Q: The target is the bacterial flagellar assembly factor FliW: MKFVNQLIGEIEVSNEKVIDFPHGIIGFENHKKFAIVNNTNYKPFCWLISLDQNDFAIPVVNPFLLIREYHKQFPRELMEELKENESNYEVLCVVNPKGSNGSVTLNLKGPILIDYIKQEGRQIILTAEILSVSYPLN

The starting minibinder is: DDSFFDFLKVFKGMPKEFVKVMVKYMFEEIEEKYEKYKGDKELKKEYKKVKELYKKFMNTNDKKEKELLVKLLKLMYKLLKKLEEKDKQ

Modelled complex:
């Protein structure tokens, strides 16, 4: 189906690319349905595009490509499941592109887990105190 | 993989510093993958083109910035895809 987003224009969204967030994303709770636009041309970044409102899209990134040893901050059982089923899951972190003083930051404390089999996403909150909600990328 | 929607519109609507961050990490991934193939003369030519344009884009503040960005993204995409194909061998 075709969807028009004010930020990125017209996109074609197939049903298998629609991801439900039953519990939302902290800070963006009004958005429960997203299309994942994973353009491998521009790794490591992709976009969660809201299907609930046409004026919202979030840049996200695979944090394992940017932050060495980030996997160690996850519960061991979860990381084992993710590794055993790599094609079924994706871990993404929200980027804040408009931080103060031109900063660009990454939320390492609240990663998003995408389950492509269930077509559901959920935010998980990691407990390590060294993790930042505003980790600088620049 | 054929959802090359107008990703360029998103770049044009994003803060310049974010665009520079994205370009930086894309180029760093290319550098990392290219390290294994320094002996490949054709890849070396492509890498040098990308690196030259990358430096120009990252150091420019003029009005041609958007044109440079488009050229750079296309070249980085092509090179990254070739590097990924070589990694599969």
């Amino acid at each position: 189906m075709k969807f028009v987003n004010q930020l990125i224009g017209e996109i074609e969204v197939s049903n298998e690319k629609v991801i439900d967030f039953p519990h939302g994303i902290i800070g963006f709770e009004n958005h429960k349905k997203f299309a994942i636009v994973n353009n491998t041309n521009y790794k490591p970044f992709c976009w969660l595009i809201s299907l609930d409102q046409n004026d919202f899209a979030i840049p996200v990134v695979n944090p394992f490509l940017l932050i060495r040893e980030y996997h160690k901050q996850f519960p061991r059982e979860l990381m084992e499941e993710l590794k055993e089923n790599e094609s079924n899951y994706e871990v993404l972190c929200v980027v804040n592109p408009k931080g103060s003083n031109g900063s660009v930051t990454l939320n390492l404390k609240g990663p998003i887990l995408i389950d492509y089999i269930k077509q559901e996403g959920r935010q998980i909150i990691l407990t390590a105190e060294i993790l930042s909600v505003s980790y600088p990328l620049n | 993989d054929d959802s090359f929607f107008d990703f360029l519109k998103v770049f044009k609507g994003m803060p310049k510093e974010f665009v520079k961050v994205m370009v930086k990490y894309m180029f760093e991934e290319i550098e990392e993958k290219y390290e294994k193939y320094k002996g490949d003369k054709e890849l070396k030519k492509e890498y040098k083109k990308v690196k030259e344009l990358y430096k120009k884009f990252m150091n420019t503040n003029d009005k041609k910035e958007k044109e440079l960005l488009v050229k750079l993204l296309k070249l980085m995409y092509k090179l990254l895809k070739k590097l990924e194909e070589k990694d599969k061998q």

A: All structures and binding outcomes here come from computation, not from measurement.

Q: Does the binder attach better after Glu29Asn?

A: Yes, it is predicted to attach far better. The starting design has no reliable placement, whereas this variant settles onto FliW with Asn29, in the binder's second helix, against target Lys43. That contact alone doesn't explain why losing a negative charge beside a lysine helps so much. This becomes the parent sequence.

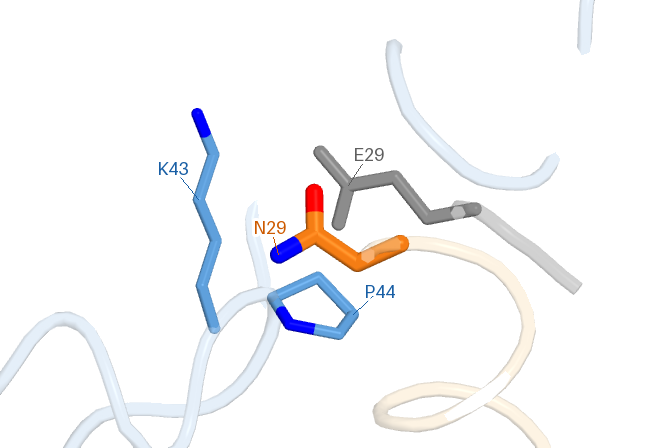
Glu29Asn beside target Lys43 and Pro44, with the old side chain gray, the new one orange and target residues blue. Here and below, any dashes link polar atoms that lie close in one sampled model; some don't hold up in repeat predictions, and the text doesn't count them.

Q: In what direction, if any, does Pro15Ser/Glu17Arg move binding?

A: Sharply downward in the prediction, with no dependable docking, so the parent sequence stays. Binder Pro15, in a loop, rests on target Pro97 and Lys98, and Glu17 on target Gly102. Serine may loosen the loop, or arginine may be repelled by Lys98.

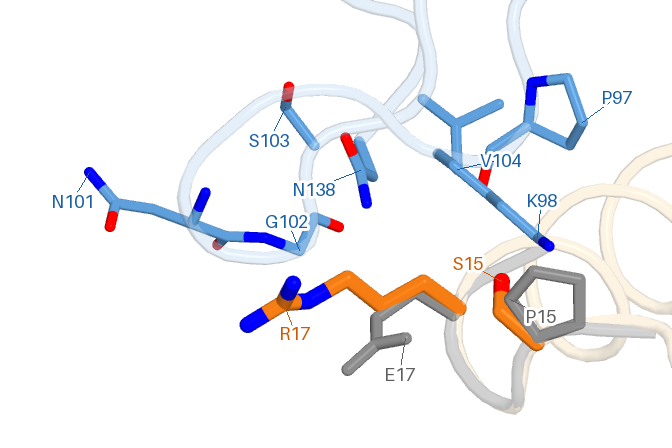
Pro15Ser/Glu17Arg laid onto the earlier design's pose, near target Pro97, Lys98 and Gly102.

Q: Is Leu80Ile a favourable change?

A: It is predicted to be neutral and is not kept. Either side chain, in the binder's fourth helix, lies against target Asn41, and binder Glu84 now meets target Thr40. The site seems to accept either hydrophobic shape.

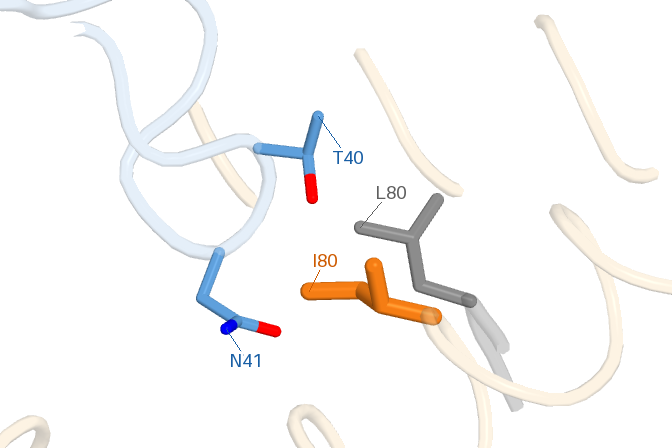
Leu80Ile beside target Thr40 and Asn41.

Q: Does Phe7Pro/Val10Ile/Met22Phe push affinity up or down?

A: Predicted affinity goes far down, and the variant is dropped. In the binder's first helix, Phe7 contacts target Asn41 and Tyr42, with a backbone hydrogen bond to the latter; proline makes no lasting contact and may distort the helix. Ile10 keeps target Trp47 but loses Tyr42, while Phe22 adds Tyr42 to methionine's contact with target Phe45.

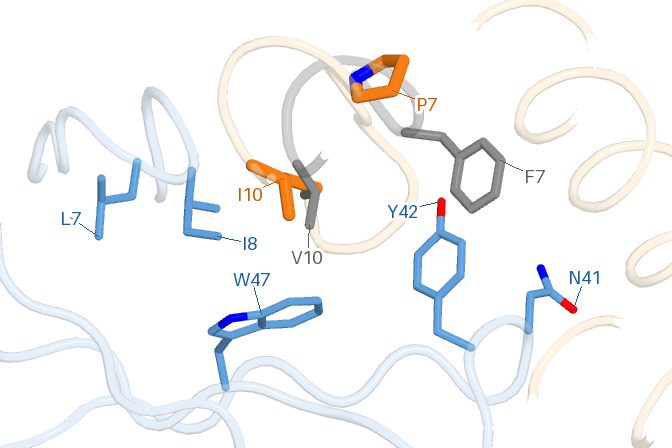
Phe7Pro and Val10Ile near target Asn41, Tyr42 and Trp47.

Q: Say what Asp6Arg/Met14Gln does to the interaction.

A: It tightens the modelled interaction, giving a new parent sequence. Binder Asp6 grazes target Tyr42, whereas Arg6 brushes target Ile8 and Glu10, whose charge may suit it. Gln14, in the loop, lies on target Trp47 as methionine does. Binder Phe18 and Val21 gain target Phe45, though Phe7 loses Tyr42. Neither change can be credited alone.

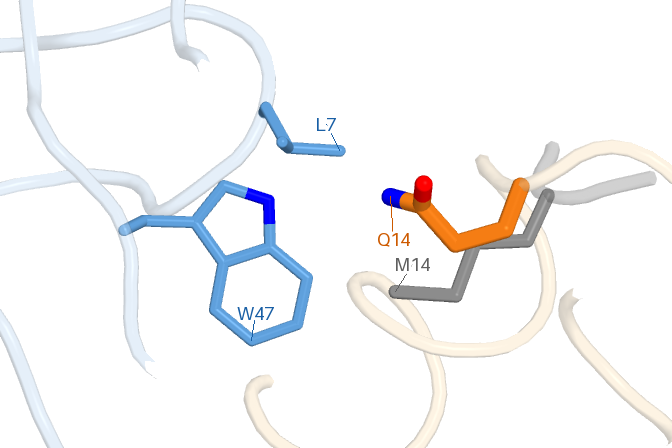
Met14Gln beside target Leu7 and Trp47.

Q: Does the binder attach better with Phe7Leu/Pro15Met/Phe18Trp?

A: No, far less well in the prediction, so the parent sequence stands. Binder Phe18, in the second helix, fills a hydrophobic patch of target Phe45, Trp47, Pro59, Val95, Pro97 and Val104. The larger tryptophan loses Trp47, and the binder sits differently: Leu7 trades target Asn41 for Ile8, Trp47 and Ile49, while position 15 leaves Pro97 and Lys98 for Trp47.

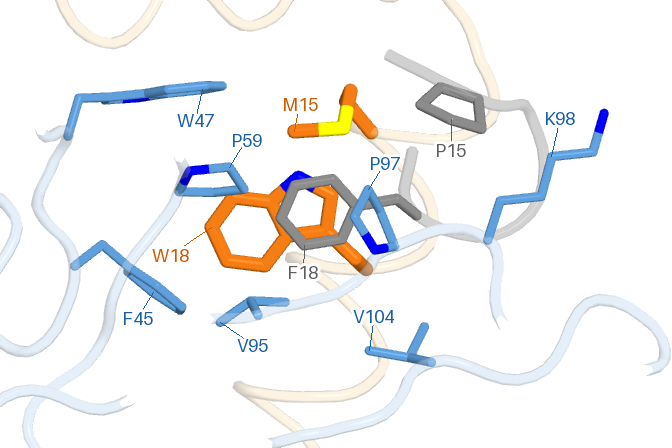
Phe18Trp and Pro15Met near target Phe45, Trp47, Pro97 and Lys98.

Q: Which way does Lys9Ser/Phe18Tyr/Tyr25Val move binding?

A: Steeply downward, by the computation. No credible complex emerges, and nothing carries forward. Binder Lys9 hydrogen-bonds to the backbone of target Gln6, and Tyr25 covers target Pro44, Phe45 and Leu66. Both replacements are shorter, while Tyr18 would bring a hydroxyl into the hydrophobic patch. Any of these could contribute.

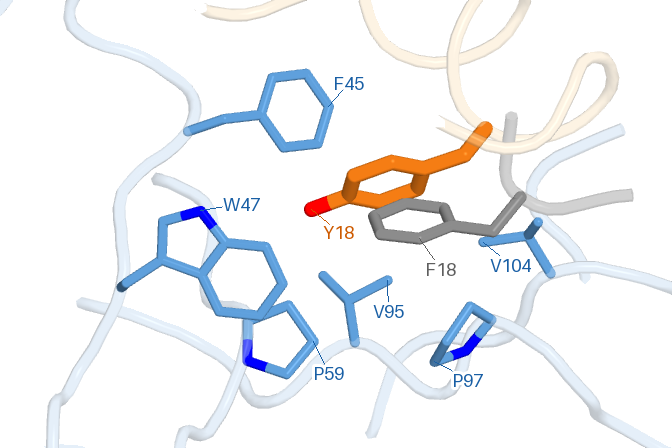
Phe18Tyr amid target Phe45, Trp47, Pro59, Val95, Pro97 and Val104.

Q: Is Phe18Ile/Met26Gln/Tyr77His favourable?

A: No, it is predicted to be very unfavourable, with the placement uncertain, and is discarded. Isoleucine probably fills the patch less fully than a flat ring. Binder Met26 and Tyr77 both lean on target Asn41, and their more polar replacements may also weaken packing between the binder's helices.

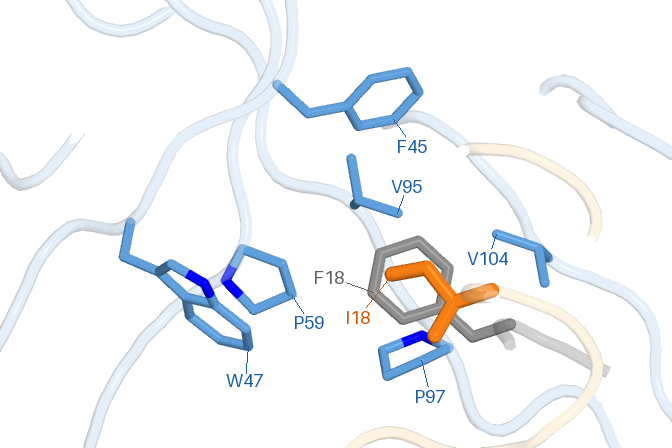
Phe18Ile amid target Phe45, Trp47, Pro59, Val95, Pro97 and Val104.

Q: Does Tyr25Val/Asn29Glu send affinity up or down?

A: Computed affinity goes far down, so the parent sequence remains. Binder Val25 keeps tyrosine's partners, but the binder shifts. Position 29 moves from skimming target Thr40 and Lys43 to skimming Pro44, and binder Val21 loses target Phe45. Restoring glutamate undoes the earlier helpful change, so valine need not be responsible.

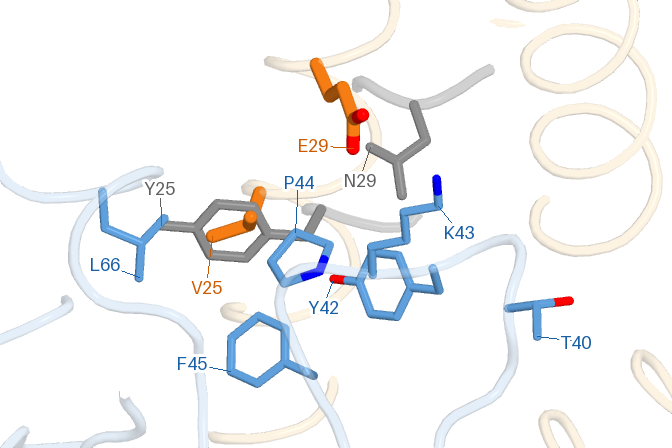
Tyr25Val/Asn29Glu near target Lys43, Pro44, Phe45 and Leu66.

Q: What does Glu17Ser do to the interaction?

A: Nothing notable; the predicted interaction holds, and the change is not adopted. Binder Ser17 stays against target Gly102 and adds a hydrogen bond to its backbone. That bond may merely replace one with water.

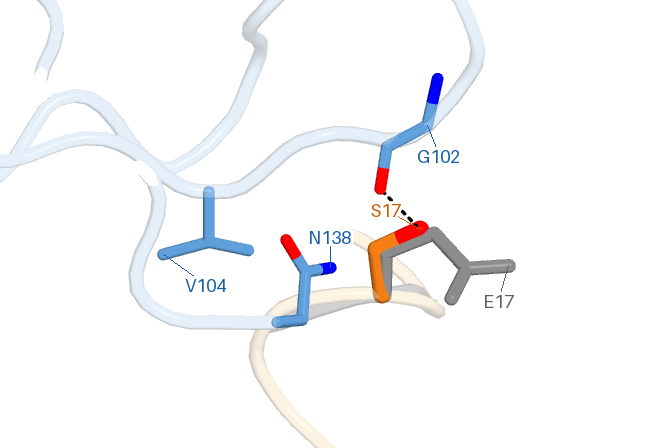
Glu17Ser near target Gly102, Val104 and Asn138.

Q: Does the binder attach better after Pro15Arg/Glu84Asp?

A: No, it is expected to attach less well, and the variant is set aside. Binder Arg15 keeps target Lys98 and hydrogen-bonds to the backbone at Pro97 and Gly99, but gives up proline's packing on Pro97. Binder Glu84 hydrogen-bonds to target Thr40; aspartate, apparently too short, hardly reaches it.

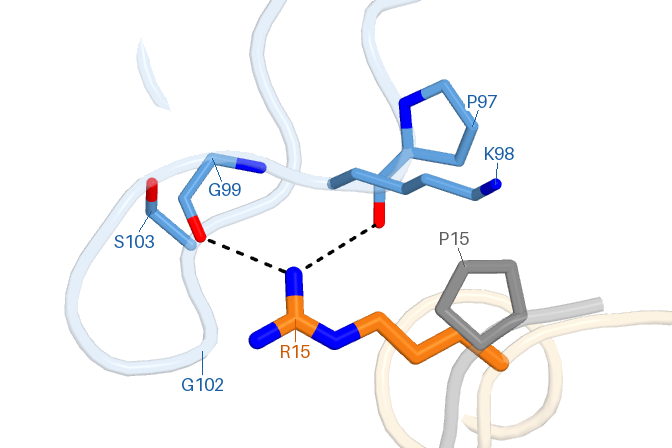
Pro15Arg near target Pro97, Lys98 and Gly99.

Q: In what direction does Met22Gln/Met26Ile move binding?

A: Strongly downward in the model, leaving the parent sequence in place. Binder Met22 lies against target Tyr42 and Phe45, while glutamine keeps only Phe45. Ile26 retains just a trace of methionine's contact with target Asn41. Long, flexible, nonpolar chains may fit this face of the second helix best.

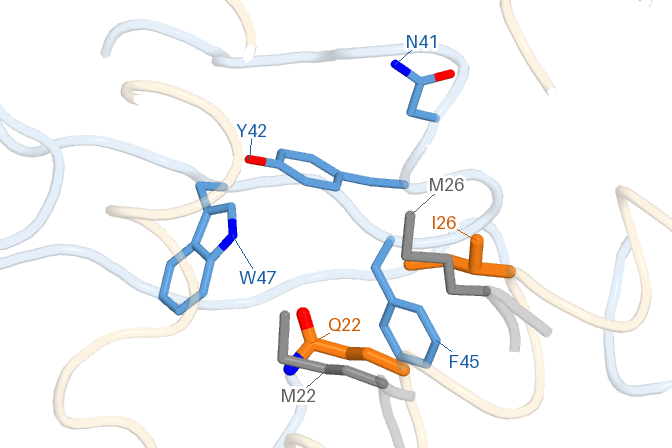
Met22Gln/Met26Ile near target Asn41, Tyr42, Phe45 and Trp47.

Q: Is Tyr25Trp/Leu80Glu favourable?

A: No, the prediction is unfavourable, and it is not retained. Binder Trp25 adds target Val61 and Leu137 to tyrosine's partners, and Glu80 keeps target Asn41 while hydrogen-bonding to Thr40. However, binder Phe11 loses target Tyr42. The added contacts may not repay the cost of placing a charge at leucine's site.

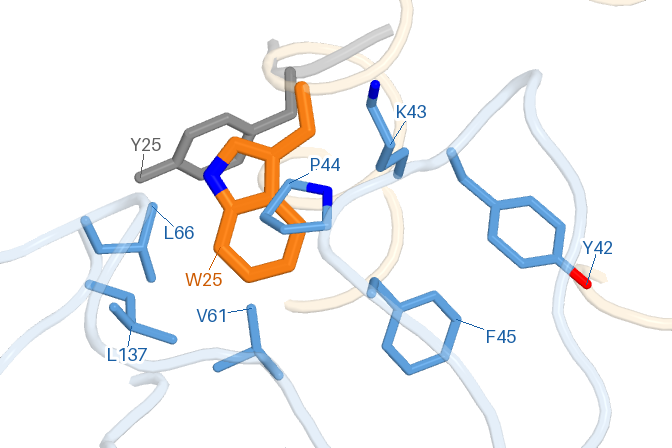
Tyr25Trp near target Pro44, Phe45, Val61, Leu66 and Leu137.

Q: Does Phe7Ile/Glu17Ser/Val21Leu push affinity up or down?

A: Up, according to the prediction, and this becomes the parent sequence. Binder Ile7 reaches target Asn39 and Tyr42 as well as phenylalanine's partner, Asn41. Leu21 keeps target Phe45 and Val104 and exchanges Asn138 for the hydrophobic Leu137. Ser17 again bonds to the backbone of target Gly102. Since serine alone is neutral, better nonpolar fit at 7 or 21 is the likelier cause.

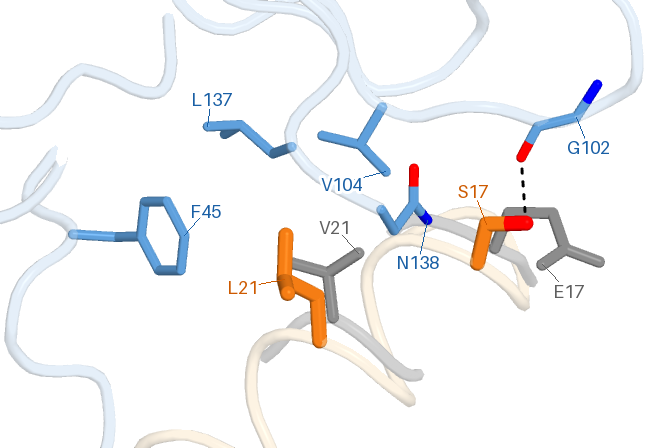
Val21Leu and Glu17Ser near target Phe45, Gly102, Val104 and Leu137.

Q: Say what Arg6Lys/Phe11Arg/Ser17Ala does to the interaction.

A: It greatly loosens the predicted interaction, leaving no trustworthy arrangement, so it is dropped. Binder Arg6 and Ser17 hydrogen-bond to the target backbone at Glu10 and Gly102, and Phe11 rests on target Asn41 and Tyr42. Alanine lacks serine's hydroxyl and lysine bonds differently from arginine, but replacing a packed ring with a charge seems the biggest disturbance.

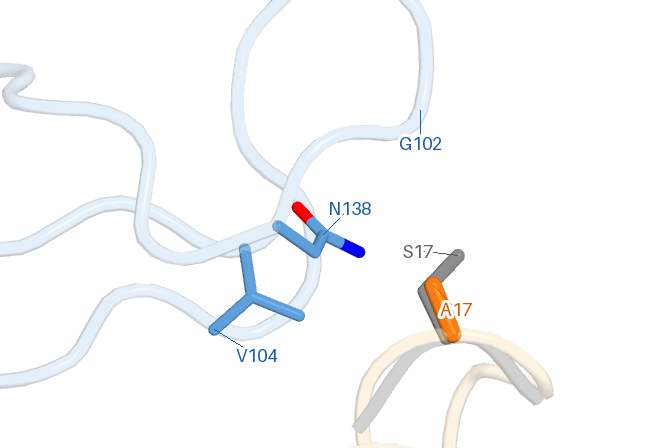
Ser17Ala near target Gly102, Val104 and Asn138.

Q: Does the binder attach better with Tyr77Leu/Leu80Lys?

A: No, less well in the model, and the parent sequence is unchanged. Binder Leu77 scarcely reaches target Asn41, where tyrosine fits closely. Lys80 hydrogen-bonds to target Thr40 and Asn41, which leucine only lies against, but binder Ile7 and Val10 lose target Tyr42. The new bonds apparently don't offset the lost packing.

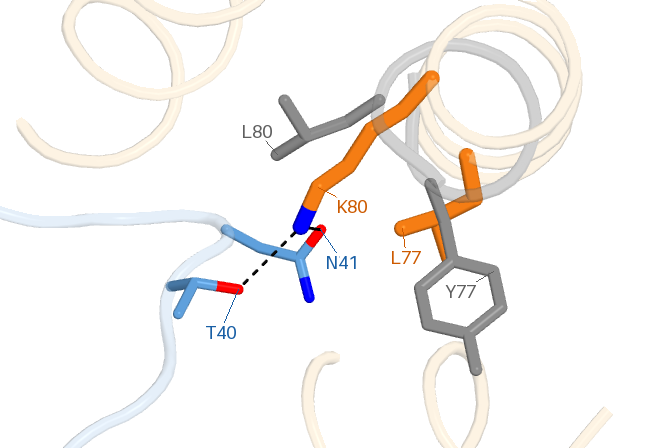
Tyr77Leu/Leu80Lys beside target Thr40 and Asn41.

Q: Which way, if any, does Ile7Lys move binding?

A: Far downward, as predicted, so isoleucine stays. Binder Ile7 nestles against target Asn39, Asn41 and Tyr42, while lysine finds no stable partner. Binder Arg6 and Lys9 also lose their hydrogen bonds to the target backbone, suggesting that nonpolar packing at 7 holds the first helix in place.

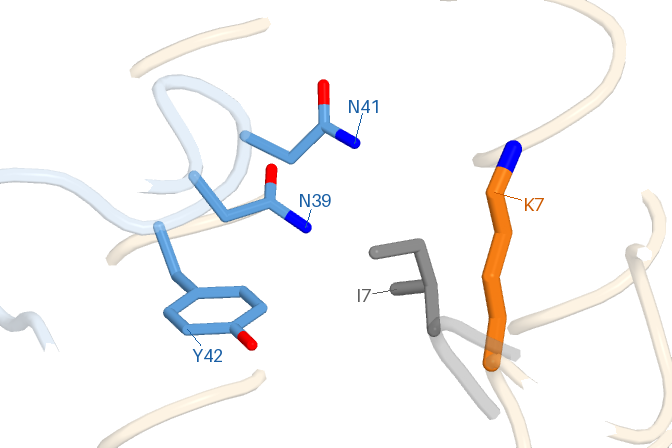
Ile7Lys near target Asn39, Asn41 and Tyr42.

Q: Is Phe18Tyr/Glu84Asn favourable?

A: No, it is computed to be highly unfavourable, with no convincing binding mode, and is not kept. Binder Tyr18 would again put a hydroxyl in the hydrophobic patch, and the shorter Asn84 may miss glutamate's hydrogen bond to target Thr40. Their effects cannot be separated.

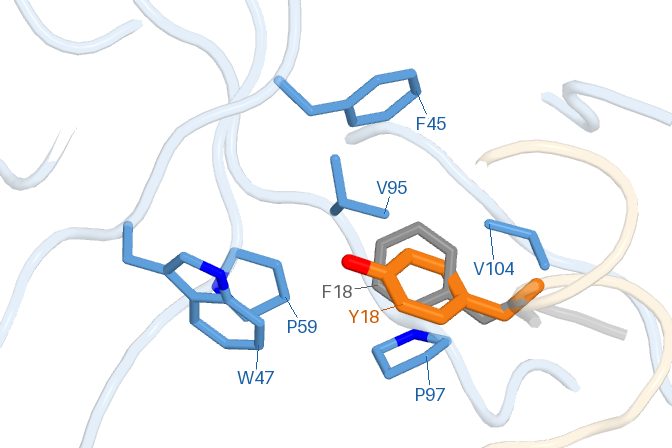
Phe18Tyr amid target Phe45, Trp47, Pro59, Val95, Pro97 and Val104.

Q: Which design is best overall?

A: The one carrying Asp6Arg/Phe7Ile/Met14Gln/Glu17Ser/Val21Leu/Glu29Asn, predicted to bind far better than the start, with a confidently modelled interface: DDSFFRILKVFKGQPKSFVKLMVKYMFENIEEKYEKYKGDKELKKEYKKVKELYKKFMNTNDKKEKELLVKLLKLMYKLLKKLEEKDKQ

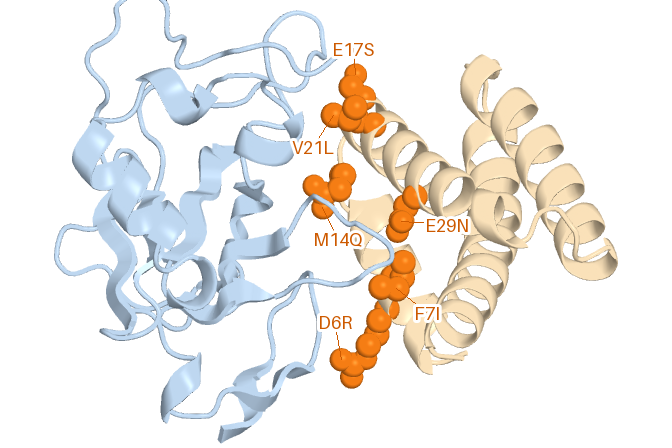
The final complex, with the target pale blue, the binder pale orange and side chains that differ from the start as orange spheres.

Q: What does FliW want from a binder?

A: The predictions favour a hydrophobic second helix, with binder Phe18 in the patch around target Phe45 and Trp47, supported by Leu21, Met22 and Tyr25. Binder Ile7, Val10 and Phe11 supply nonpolar packing around target Tyr42, while Met26, Tyr77 and leucine or isoleucine at 80 meet target Asn41. Binder Pro15 suits target Pro97. At the edges, binder Arg6, Lys9 and Ser17 bond to the target backbone, and Glu84 is long enough to reach target Thr40.

The predictions disfavour lysine at binder position 7 and prefer asparagine to glutamate at 29. Replacing Phe18 or Pro15, or putting a charge at 11 or 80, also looks risky, though those changes appear only in combinations. Extra hydrogen bonds are not favoured when they cost close packing.